The binder covers a patch of a peptidase C39-like domain from Actinomycetota that is built mostly from loops, with a few strands and helix ends among them. Polar side chains, exposed backbone and several aromatic rings share this surface. The binder is a helical miniprotein of 66 residues.

Target sequence: MLLDRPRGSQHPPLDWRRLAFTVQHQLQTNWCWCAVTVSVANFYGASLTQCTFANTFLSRTDCCTAAGGSGPCNQQARLGDALRTAGHLASVSPSQPSFATIQGEIDGGRPACVRIEWSGGGGHFVVVDGYLAQDQFVGVEDPWSGATDVRLSTLNSSYLGTGRVTHSYLTR

Starting binder sequence: MVFDNAEEQLKQYKDEEAKKEFLEMYELYKEYKKLPKDDPERQKLLKKLYRLMGKFQGKHGMGNKE

A model of the two together, with the target as the first chain:
Amino acid sequence: MLLDRPRGSQHPPLDWRRLAFTVQHQLQTNWCWCAVTVSVANFYGASLTQCTFANTFLSRTDCCTAAGGSGPCNQQARLGDALRTAGHLASVSPSQPSFATIQGEIDGGRPACVRIEWSGGGGHFVVVDGYLAQDQFVGVEDPWSGATDVRLSTLNSSYLGTGRVTHSYLTR
Amino acid sequence: MVFDNAEEQLKQYKDEEAKKEFLEMYELYKEYKKLPKDDPERQKLLKKLYRLMGKFQGKHGMGNKE
């Protein structure tokens, strides 16, 4: 079964298209933007860490200390602004990505990101780094929980039972 | 990792209800982390944790925007 299982489960391999991409686990509770951005940048050849990128983005110098990182640097941010600052934003759309868009990006070697809005009103960012055309599954890298494979329709409308995609971010 | 400095992160919340809710999420995260990655209960805890996080963010005007 491919639905909602972590990667590495015992489902049979199929004809997946996957990037050699791994998201960093976020180091602070509000840093999904940071973990996603540095992971994308490093996929494209950079060598960023979350705390050093947070210093750059927030115009601070203390994000790599324990007190700074978990305190004043533990801020929310817009992913588009973070990706732009890192030099890796191609576009932001206030819409759910189509499967054809995902296929085109993954086939082109480019991870795509989405914003998940929870039913309670908060937001989260994850990366799409693969697809399976059969039944339109996508590979999702979540900086909090890790990798999983889900139907695109489940990602877009019912991620983890409570989230829906509100924005998509193409990278370069 | 998330919650690695839970005591320091608690200092940013002035509201006692917010502190209590954060601690509930932290305790659930600890339970989640103990489970093997292929344990089906792990996914159930994760869904509960995200549901609590979404409620927390919405209630307290938090959560990453666009």

Every structure here is computed, and every effect on binding is judged by a model's rating of the interface rather than by experiment.

At the start, the binder's N-terminal loop lies along target H25, Q26, T29 and W144, and its third helix crosses target W144, W118 and L160. In the binder's tail, N64 hydrogen-bonds to several target residues and E66 forms a salt bridge with target R78. Each mutant is built on the current lead, the best design so far, and compared with it. Replacements always refer to the binder.

The mutant with L49->F, Q57->T and G63->V scores far below the starting design. Binder L49 had rested on target W144, while binder Q57 and G63 had hydrogen-bonded to target G123 and Q76, respectively. The model cannot place the mutant reliably, so its contacts are unknown. Threonine may be too short to stand in for glutamine, and valine restricts a loop that glycine leaves flexible.

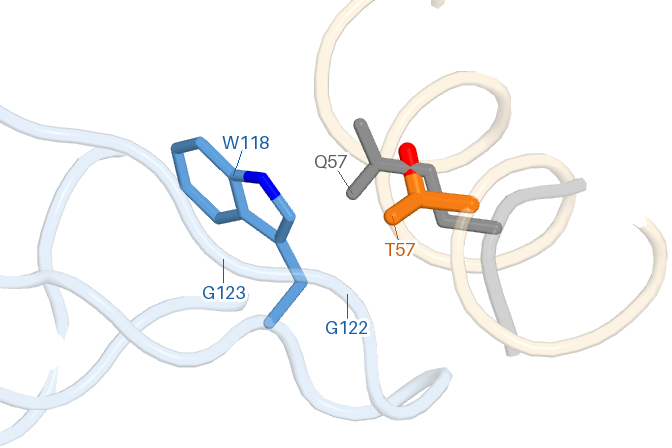
Q57->T laid onto the earlier pose near target W118, G122 and G123, with the old side chain gray, the new one orange and target residues blue. Each close-up shows one of several predicted models, with close polar atoms joined by dashes; a bond that most other predictions lack is treated as absent in the text.

With L46->Y, G54->W and K59->Q, predicted affinity falls. Binder L46 had touched target S145, G54 had grazed target W118 and a run of glycines, and K59 had no steady partner. No dependable pose emerges, though tryptophan could plausibly crowd the space that glycine left open.

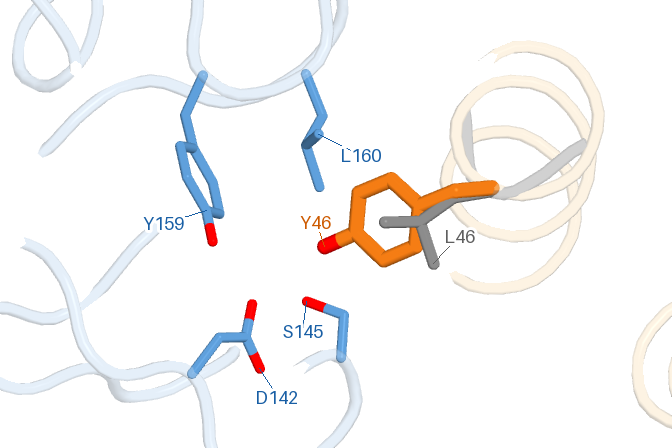
L46->Y laid onto the earlier pose, with target D142, S145, Y159 and L160.

Combining V2->L, Q57->P and K59->P lowers predicted affinity sharply, again leaving the pose uncertain. Binder V2 had paired its backbone with target Q26, and binder Q57 had bonded to target G123. Proline lacks the amide hydrogen a helix needs, so two of them probably disrupt the end of the third helix.

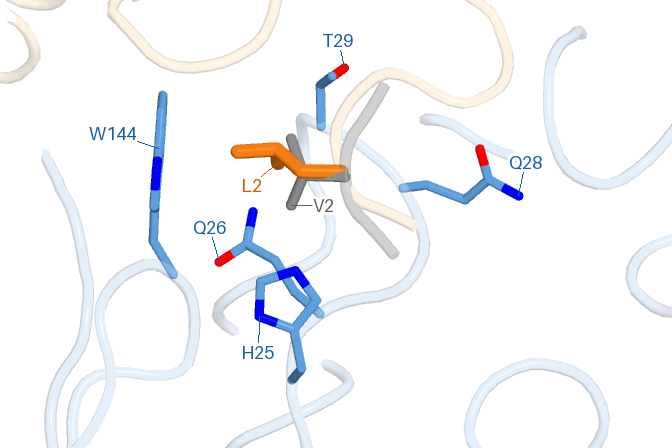
V2->L beside target H25, Q26, Q28, T29 and W144.

Y26->D, K47->D and Q57->M together score above the starting design, and this mutant becomes the current lead. Binder M57 gives up the glutamine's hydrogen bond and settles against target W118, H124 and W144, rings that should suit a flexible, nonpolar side chain. Binder D47 loses the lysine's contact with target L160, and position 26 stays out of contact. The pose also shifts, bringing binder F56 onto target W144 and moving a hydrogen bond of binder Q9 from target T29 to H25. Methionine is the likeliest contributor, but it is not tested alone.

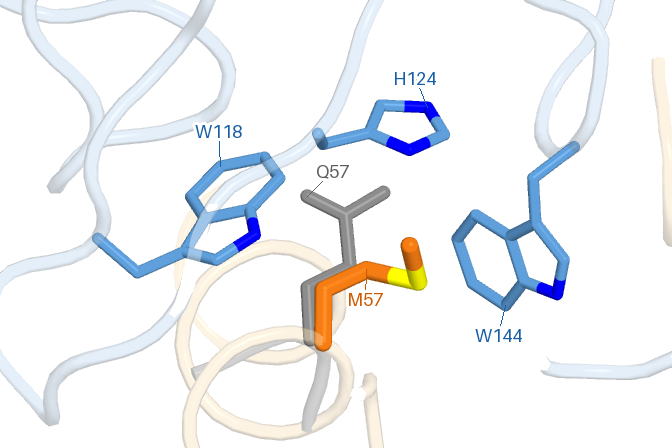
Q57->M with target W118, H124 and W144, the old binder laid onto the new pose.

The pair L46->Y and R51->K scores level with the current lead and is not kept. Binder Y46 retains the leucine's contact with target P6 but not R5, and binder K51 loses a faint contact with target L160 and G161. Tyrosine seems tolerable at 46, which suggests that its companions caused the earlier fall.

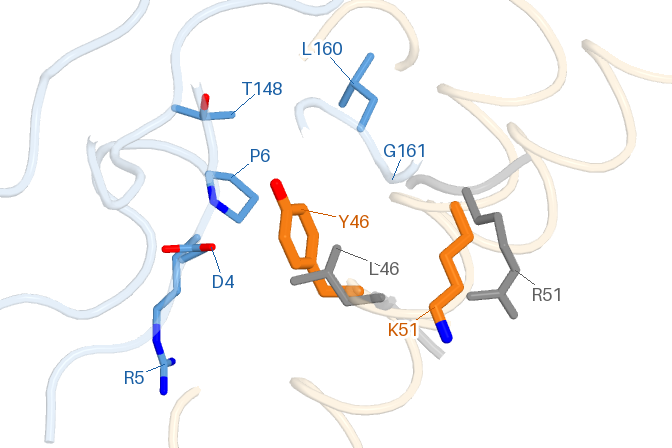
L46->Y and R51->K near target D4, R5, P6, T148, L160 and G161.

Predicted affinity falls with Y13->F, F22->Y and K55->R. Binder F13 still leans on target T29 but lacks the hydroxyl that bonded to target W144. Binder Y22 makes fuller contact with that tryptophan, and position 55 remains marginal. The missing bond may contribute, although three simultaneous changes leave the cause open.

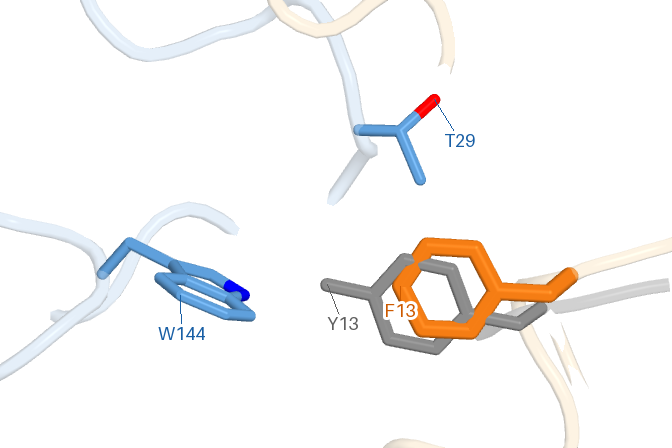
Y13->F next to target T29 and W144.

Next, Q9->F with Y50->K raises predicted affinity, and both replacements enter the current lead. Binder Q9 had bonded to target H25, whereas F9 spreads across target Q26, L27, Q28, T29 and W144. Even a polar loop offers carbon surface for a flat ring to cover. Binder K50 keeps the tyrosine's contact with target L160, adds L3 and bonds to the backbone of S145, using both its greasy stem and its charged tip. Binder F22 and M25 also close onto target W144. Either replacement could account for the gain.

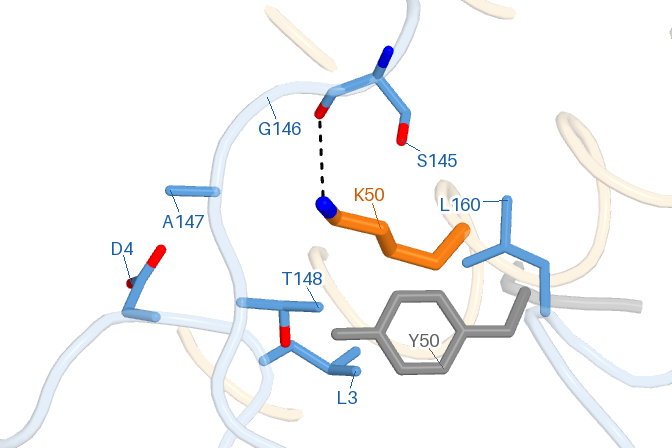
Y50->K among target L3, D4, S145, G146, A147, T148 and L160.

A mutant carrying G61->L and M62->P scores below the current lead. Binder L61 only brushes target T29 and W144, where glycine had no steady contact. Binder P62 keeps the backbone bond to target G123 but loses the methionine's contact with W144, and binder G54 loses its backbone bond to target T162. The stiffer loop may fit less easily.

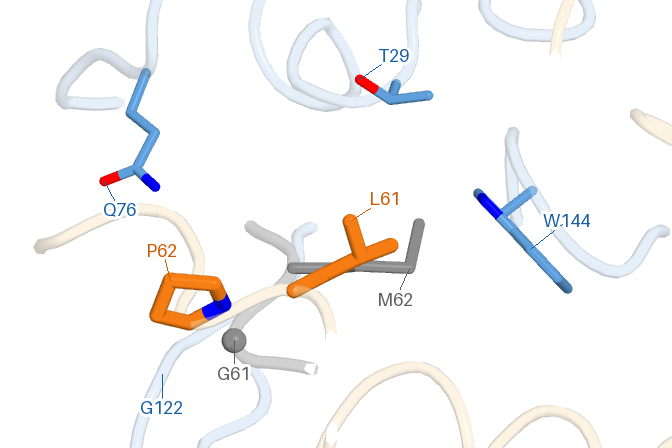
M62->P and G61->L with target T29, Q76, G122 and W144, the old binder laid onto the new pose.

When E31->K accompanies G61->L and M62->P, predicted affinity again falls relative to the current lead. Binder position 31 has no steady target contact with either charge, and L61 remains peripheral. This time binder P62 lies against target N30 and Q76, without the bond to G123. The charge reversal does not rescue the pair.

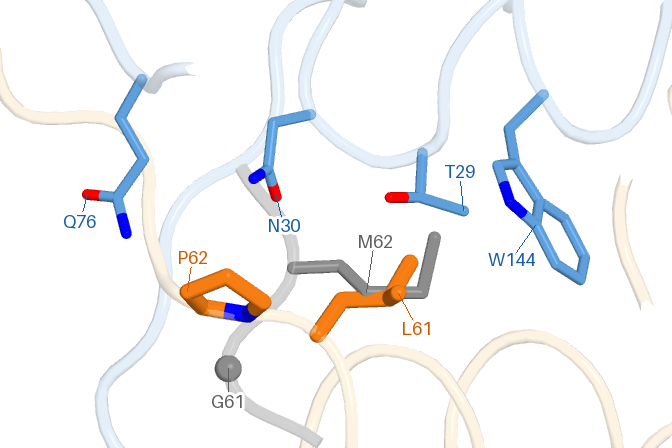
M62->P and G61->L near target T29, N30, Q76 and W144.

M1->F with F9->Y scores far below the current lead. Binder F1 stays on target S145 and adds a backbone bond to H25. Binder Y9 bonds to the backbone of target Q26 and touches H25 and W144, but leaves L27, Q28 and T29, while binder F22 loses target W144. The new hydrogen bonds apparently do not repay the lost packing.

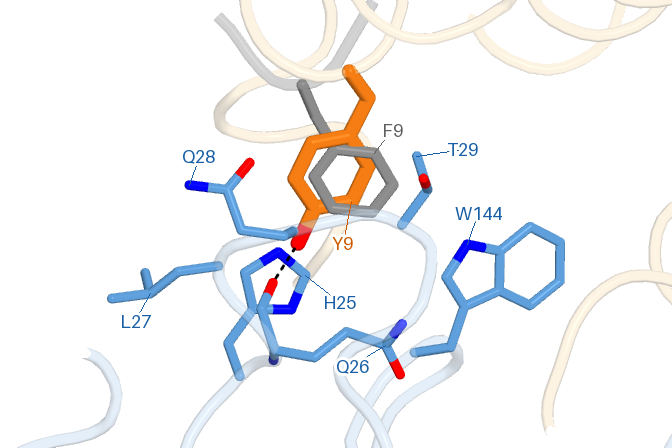
F9->Y against target H25, Q26, L27, Q28, T29 and W144.

Predicted affinity drops steeply for F9->I, M53->E and G54->A. Binder I9 keeps only target T29 from the ring's broad footprint. Binder E53 gains a salt bridge to target R5 and a hydrogen bond to W144, but puts a charge where methionine offered a nonpolar surface. Binder A54 meets target W118 and L160 and loses the bond to T162. The pose shifts and binder V2 leaves target W144, so the cause may be spread widely.

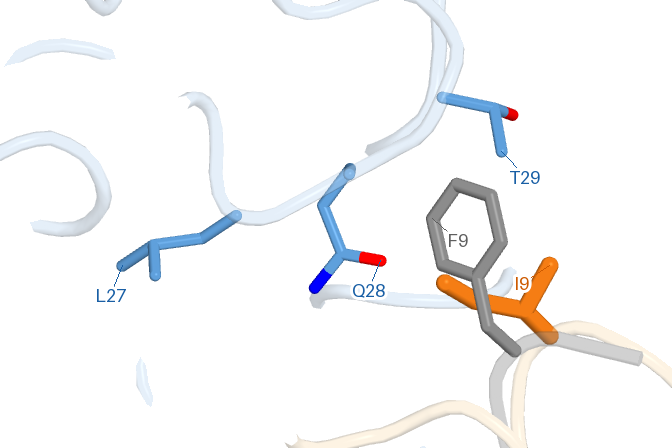
F9->I by target L27, Q28 and T29, the old binder laid onto the new pose.

The combination of F9->H, Y32->K and N64->F also lands far below the current lead. Binder H9 bonds to target T29 but covers little else, and position 32 stays at the fringe. Binder F64 keeps its backbone bonds to target R115 and G123 and touches N30, C32 and Q76, but loses F125 and the asparagine's bond to the backbone of A77. A ring cannot replace that amide's hydrogen bonding. Here too the pose shifts, taking binder V2 off target W144.

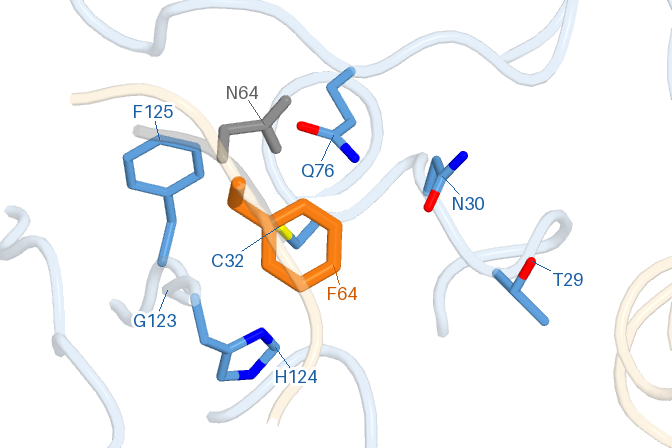
N64->F amid target T29, N30, C32, Q76, G123, H124 and F125.

R51->K, G54->D and E66->D bring a large fall in predicted affinity and no trustworthy pose. Binder R51 had been marginal, G54 had bonded to target T162, and E66 had engaged target R78, H167 and Y169. Lysine at 51 was tolerated before, so suspicion rests on the aspartates: one adds bulk and charge close to the target, and the other shortens the tail's reach.

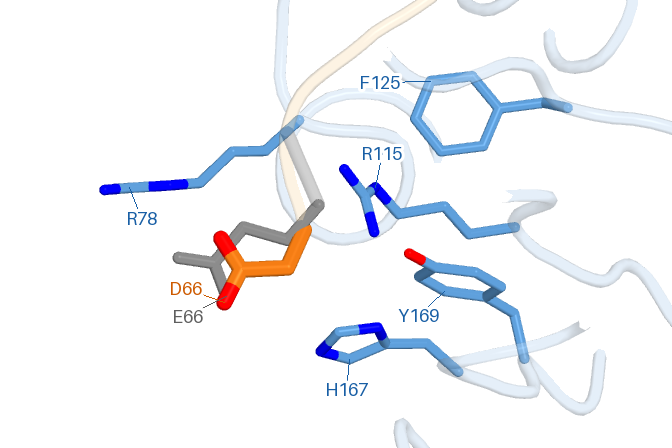
E66->D with target R78, R115, F125, H167 and Y169.

With F3->L, E31->K and M62->P, the mutant scores above the current lead and takes its place. Binder L3 loses the phenylalanine's contact with target W144, and K31 has no steady partner. Binder P62 trades target W144 for N30 while keeping the bond to G123, and binder N64 gains packing against that glycine. This mutant differs from the earlier one containing K31 and P62 only in having L3 and retaining G61. Proline may therefore work best beside a flexible glycine, though leucine at 3 could instead be responsible.

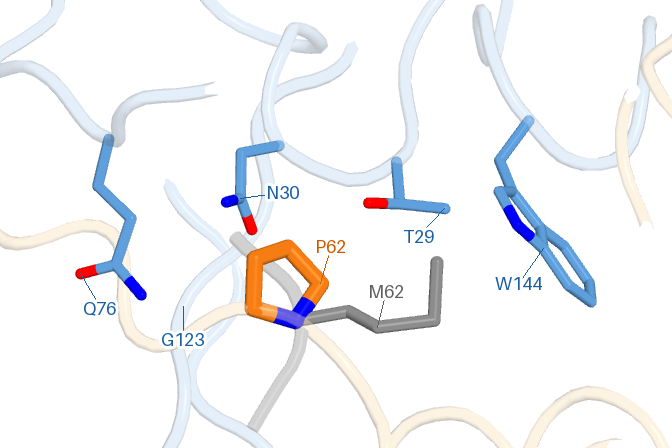
M62->P beside target T29, N30, Q76, G123 and W144.

The set F22->V, Q43->L and K65->L scores far below the current lead. The smaller binder V22 no longer reaches target W144, and position 43 remains out of contact. Binder L65 rests on target R78, where lysine had made only glancing contacts, but neighbouring binder N64 loses its backbone bond to target G123. Both losses could matter.

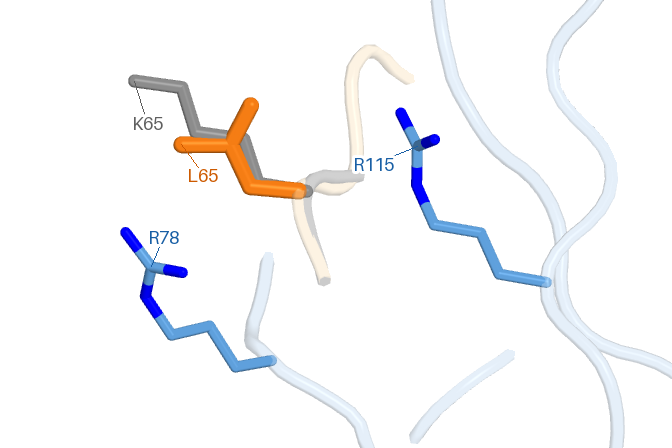
K65->L near target R78 and R115.

Predicted affinity is essentially unchanged by F9->L, Y13->F and E66->K, so the current lead stays. Binder L9 touches only target Q28, binder F13 loses the bond to target W144, and binder K66 loses the salt bridge and its other contacts. The pose shifts, with new bonds from binder Q12 to target T29 and from binder K50 to target A147, but other contacts disappear. The contacts do not explain the tie, which warns against calling any of these three original side chains indispensable.

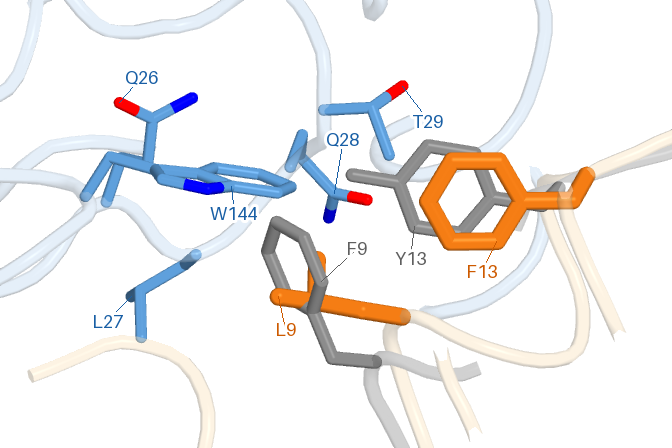
F9->L and Y13->F along target Q26, L27, Q28, T29 and W144.

For Y13->M, L46->M and F56->L, predicted affinity falls a long way and the binder's placement becomes uncertain. Binder Y13 and F56 had both contacted target W144, while L46 had no steady partner. Removing two rings around that tryptophan is a plausible cause.

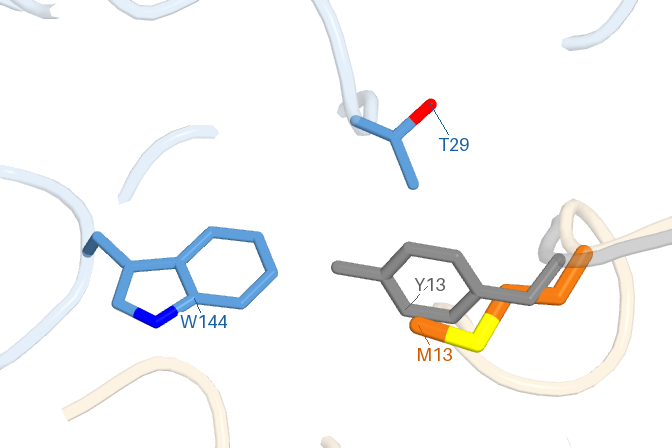
Y13->M with target T29 and W144.

V2->A paired with R51->T scores below the current lead. Binder A2 keeps the valine's backbone bond and contact with target W144, and binder T51 loses only a faint contact with target L160. Elsewhere, binder F9 leaves target W144 and binder Q12 loosens its hold on target L27 and Q28, despite new bonds to target H25 and T29. Valine may help position the first helix.

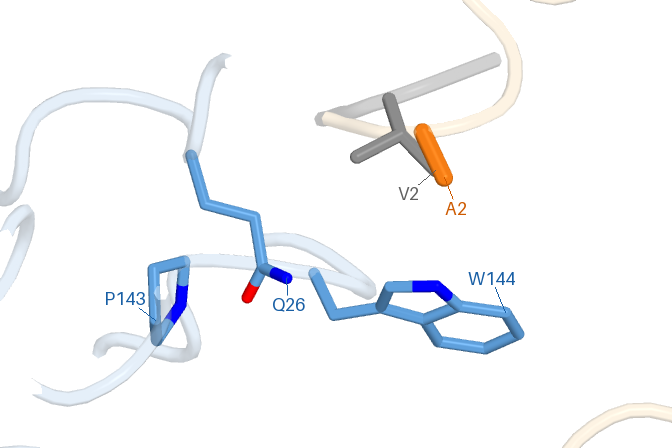
V2->A next to target Q26, P143 and W144.

Introducing V2->Y, Q12->H and M57->F gives a mutant that scores far below the current lead, with no reliable pose. Binder V2 had sat against target W144, Q12 had bonded to target L27, Q28 and T29, and M57 had fitted among target W118, H124 and W144. Rigid rings may be unable to adapt to these sites.

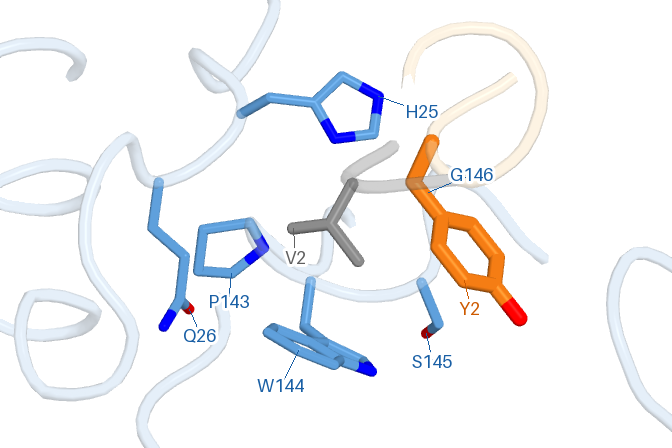
V2->Y among target H25, Q26, P143, W144, S145 and G146.

The best design overall carries F3->L, Q9->F, Y26->D, E31->K, K47->D, Y50->K, Q57->M and M62->P. It scores far above the start, and its interface is predicted with confidence.

Final binder sequence: MVLDNAEEFLKQYKDEEAKKEFLEMDELYKKYKKLPKDDPERQKLLDKLKRLMGKFMGKHGPGNKE

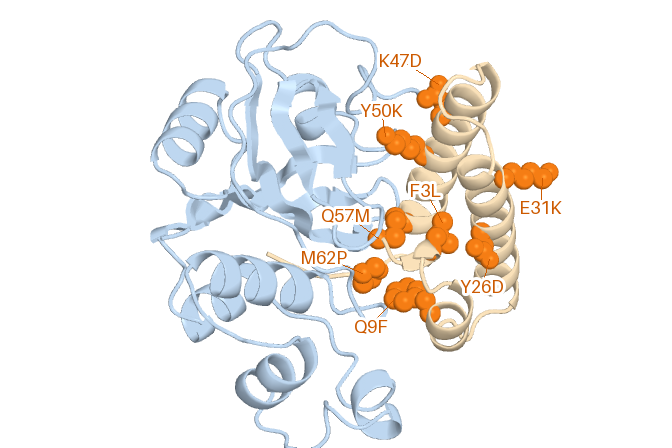
The final complex, with the target pale blue, the binder pale orange and side chains that differ from the start as orange spheres.

The predictions favor a binder that surrounds target W144 with nonpolar and aromatic side chains, here V2, F9, Y13, F22, M25, M53, F56 and M57. They favor flexible methionine at binder 57, among target W118, H124 and W144, and phenylalanine at binder 9, over target Q26 to T29, although leucine at 9 is tolerated in one combination. Polar groups fit where they find partners: binder Q12 along target L27 to T29, binder K50 reaching target T148 while lying against L3 and L160, and binder N64 bonding to target A77, R115 and G123. Binder P62 suits target N30 in a design that keeps G61, while the salt bridge from binder E66 to target R78 appears dispensable in at least one setting.

The predictions disfavor mutants that replace binder G54 or V2, put prolines in the third helix, place leucine at 61 beside P62, set a charge at 53, or swap the rings at 22 and 56 for aliphatic side chains. Since every mutant changes several residues at once, these are preferences inferred from combinations.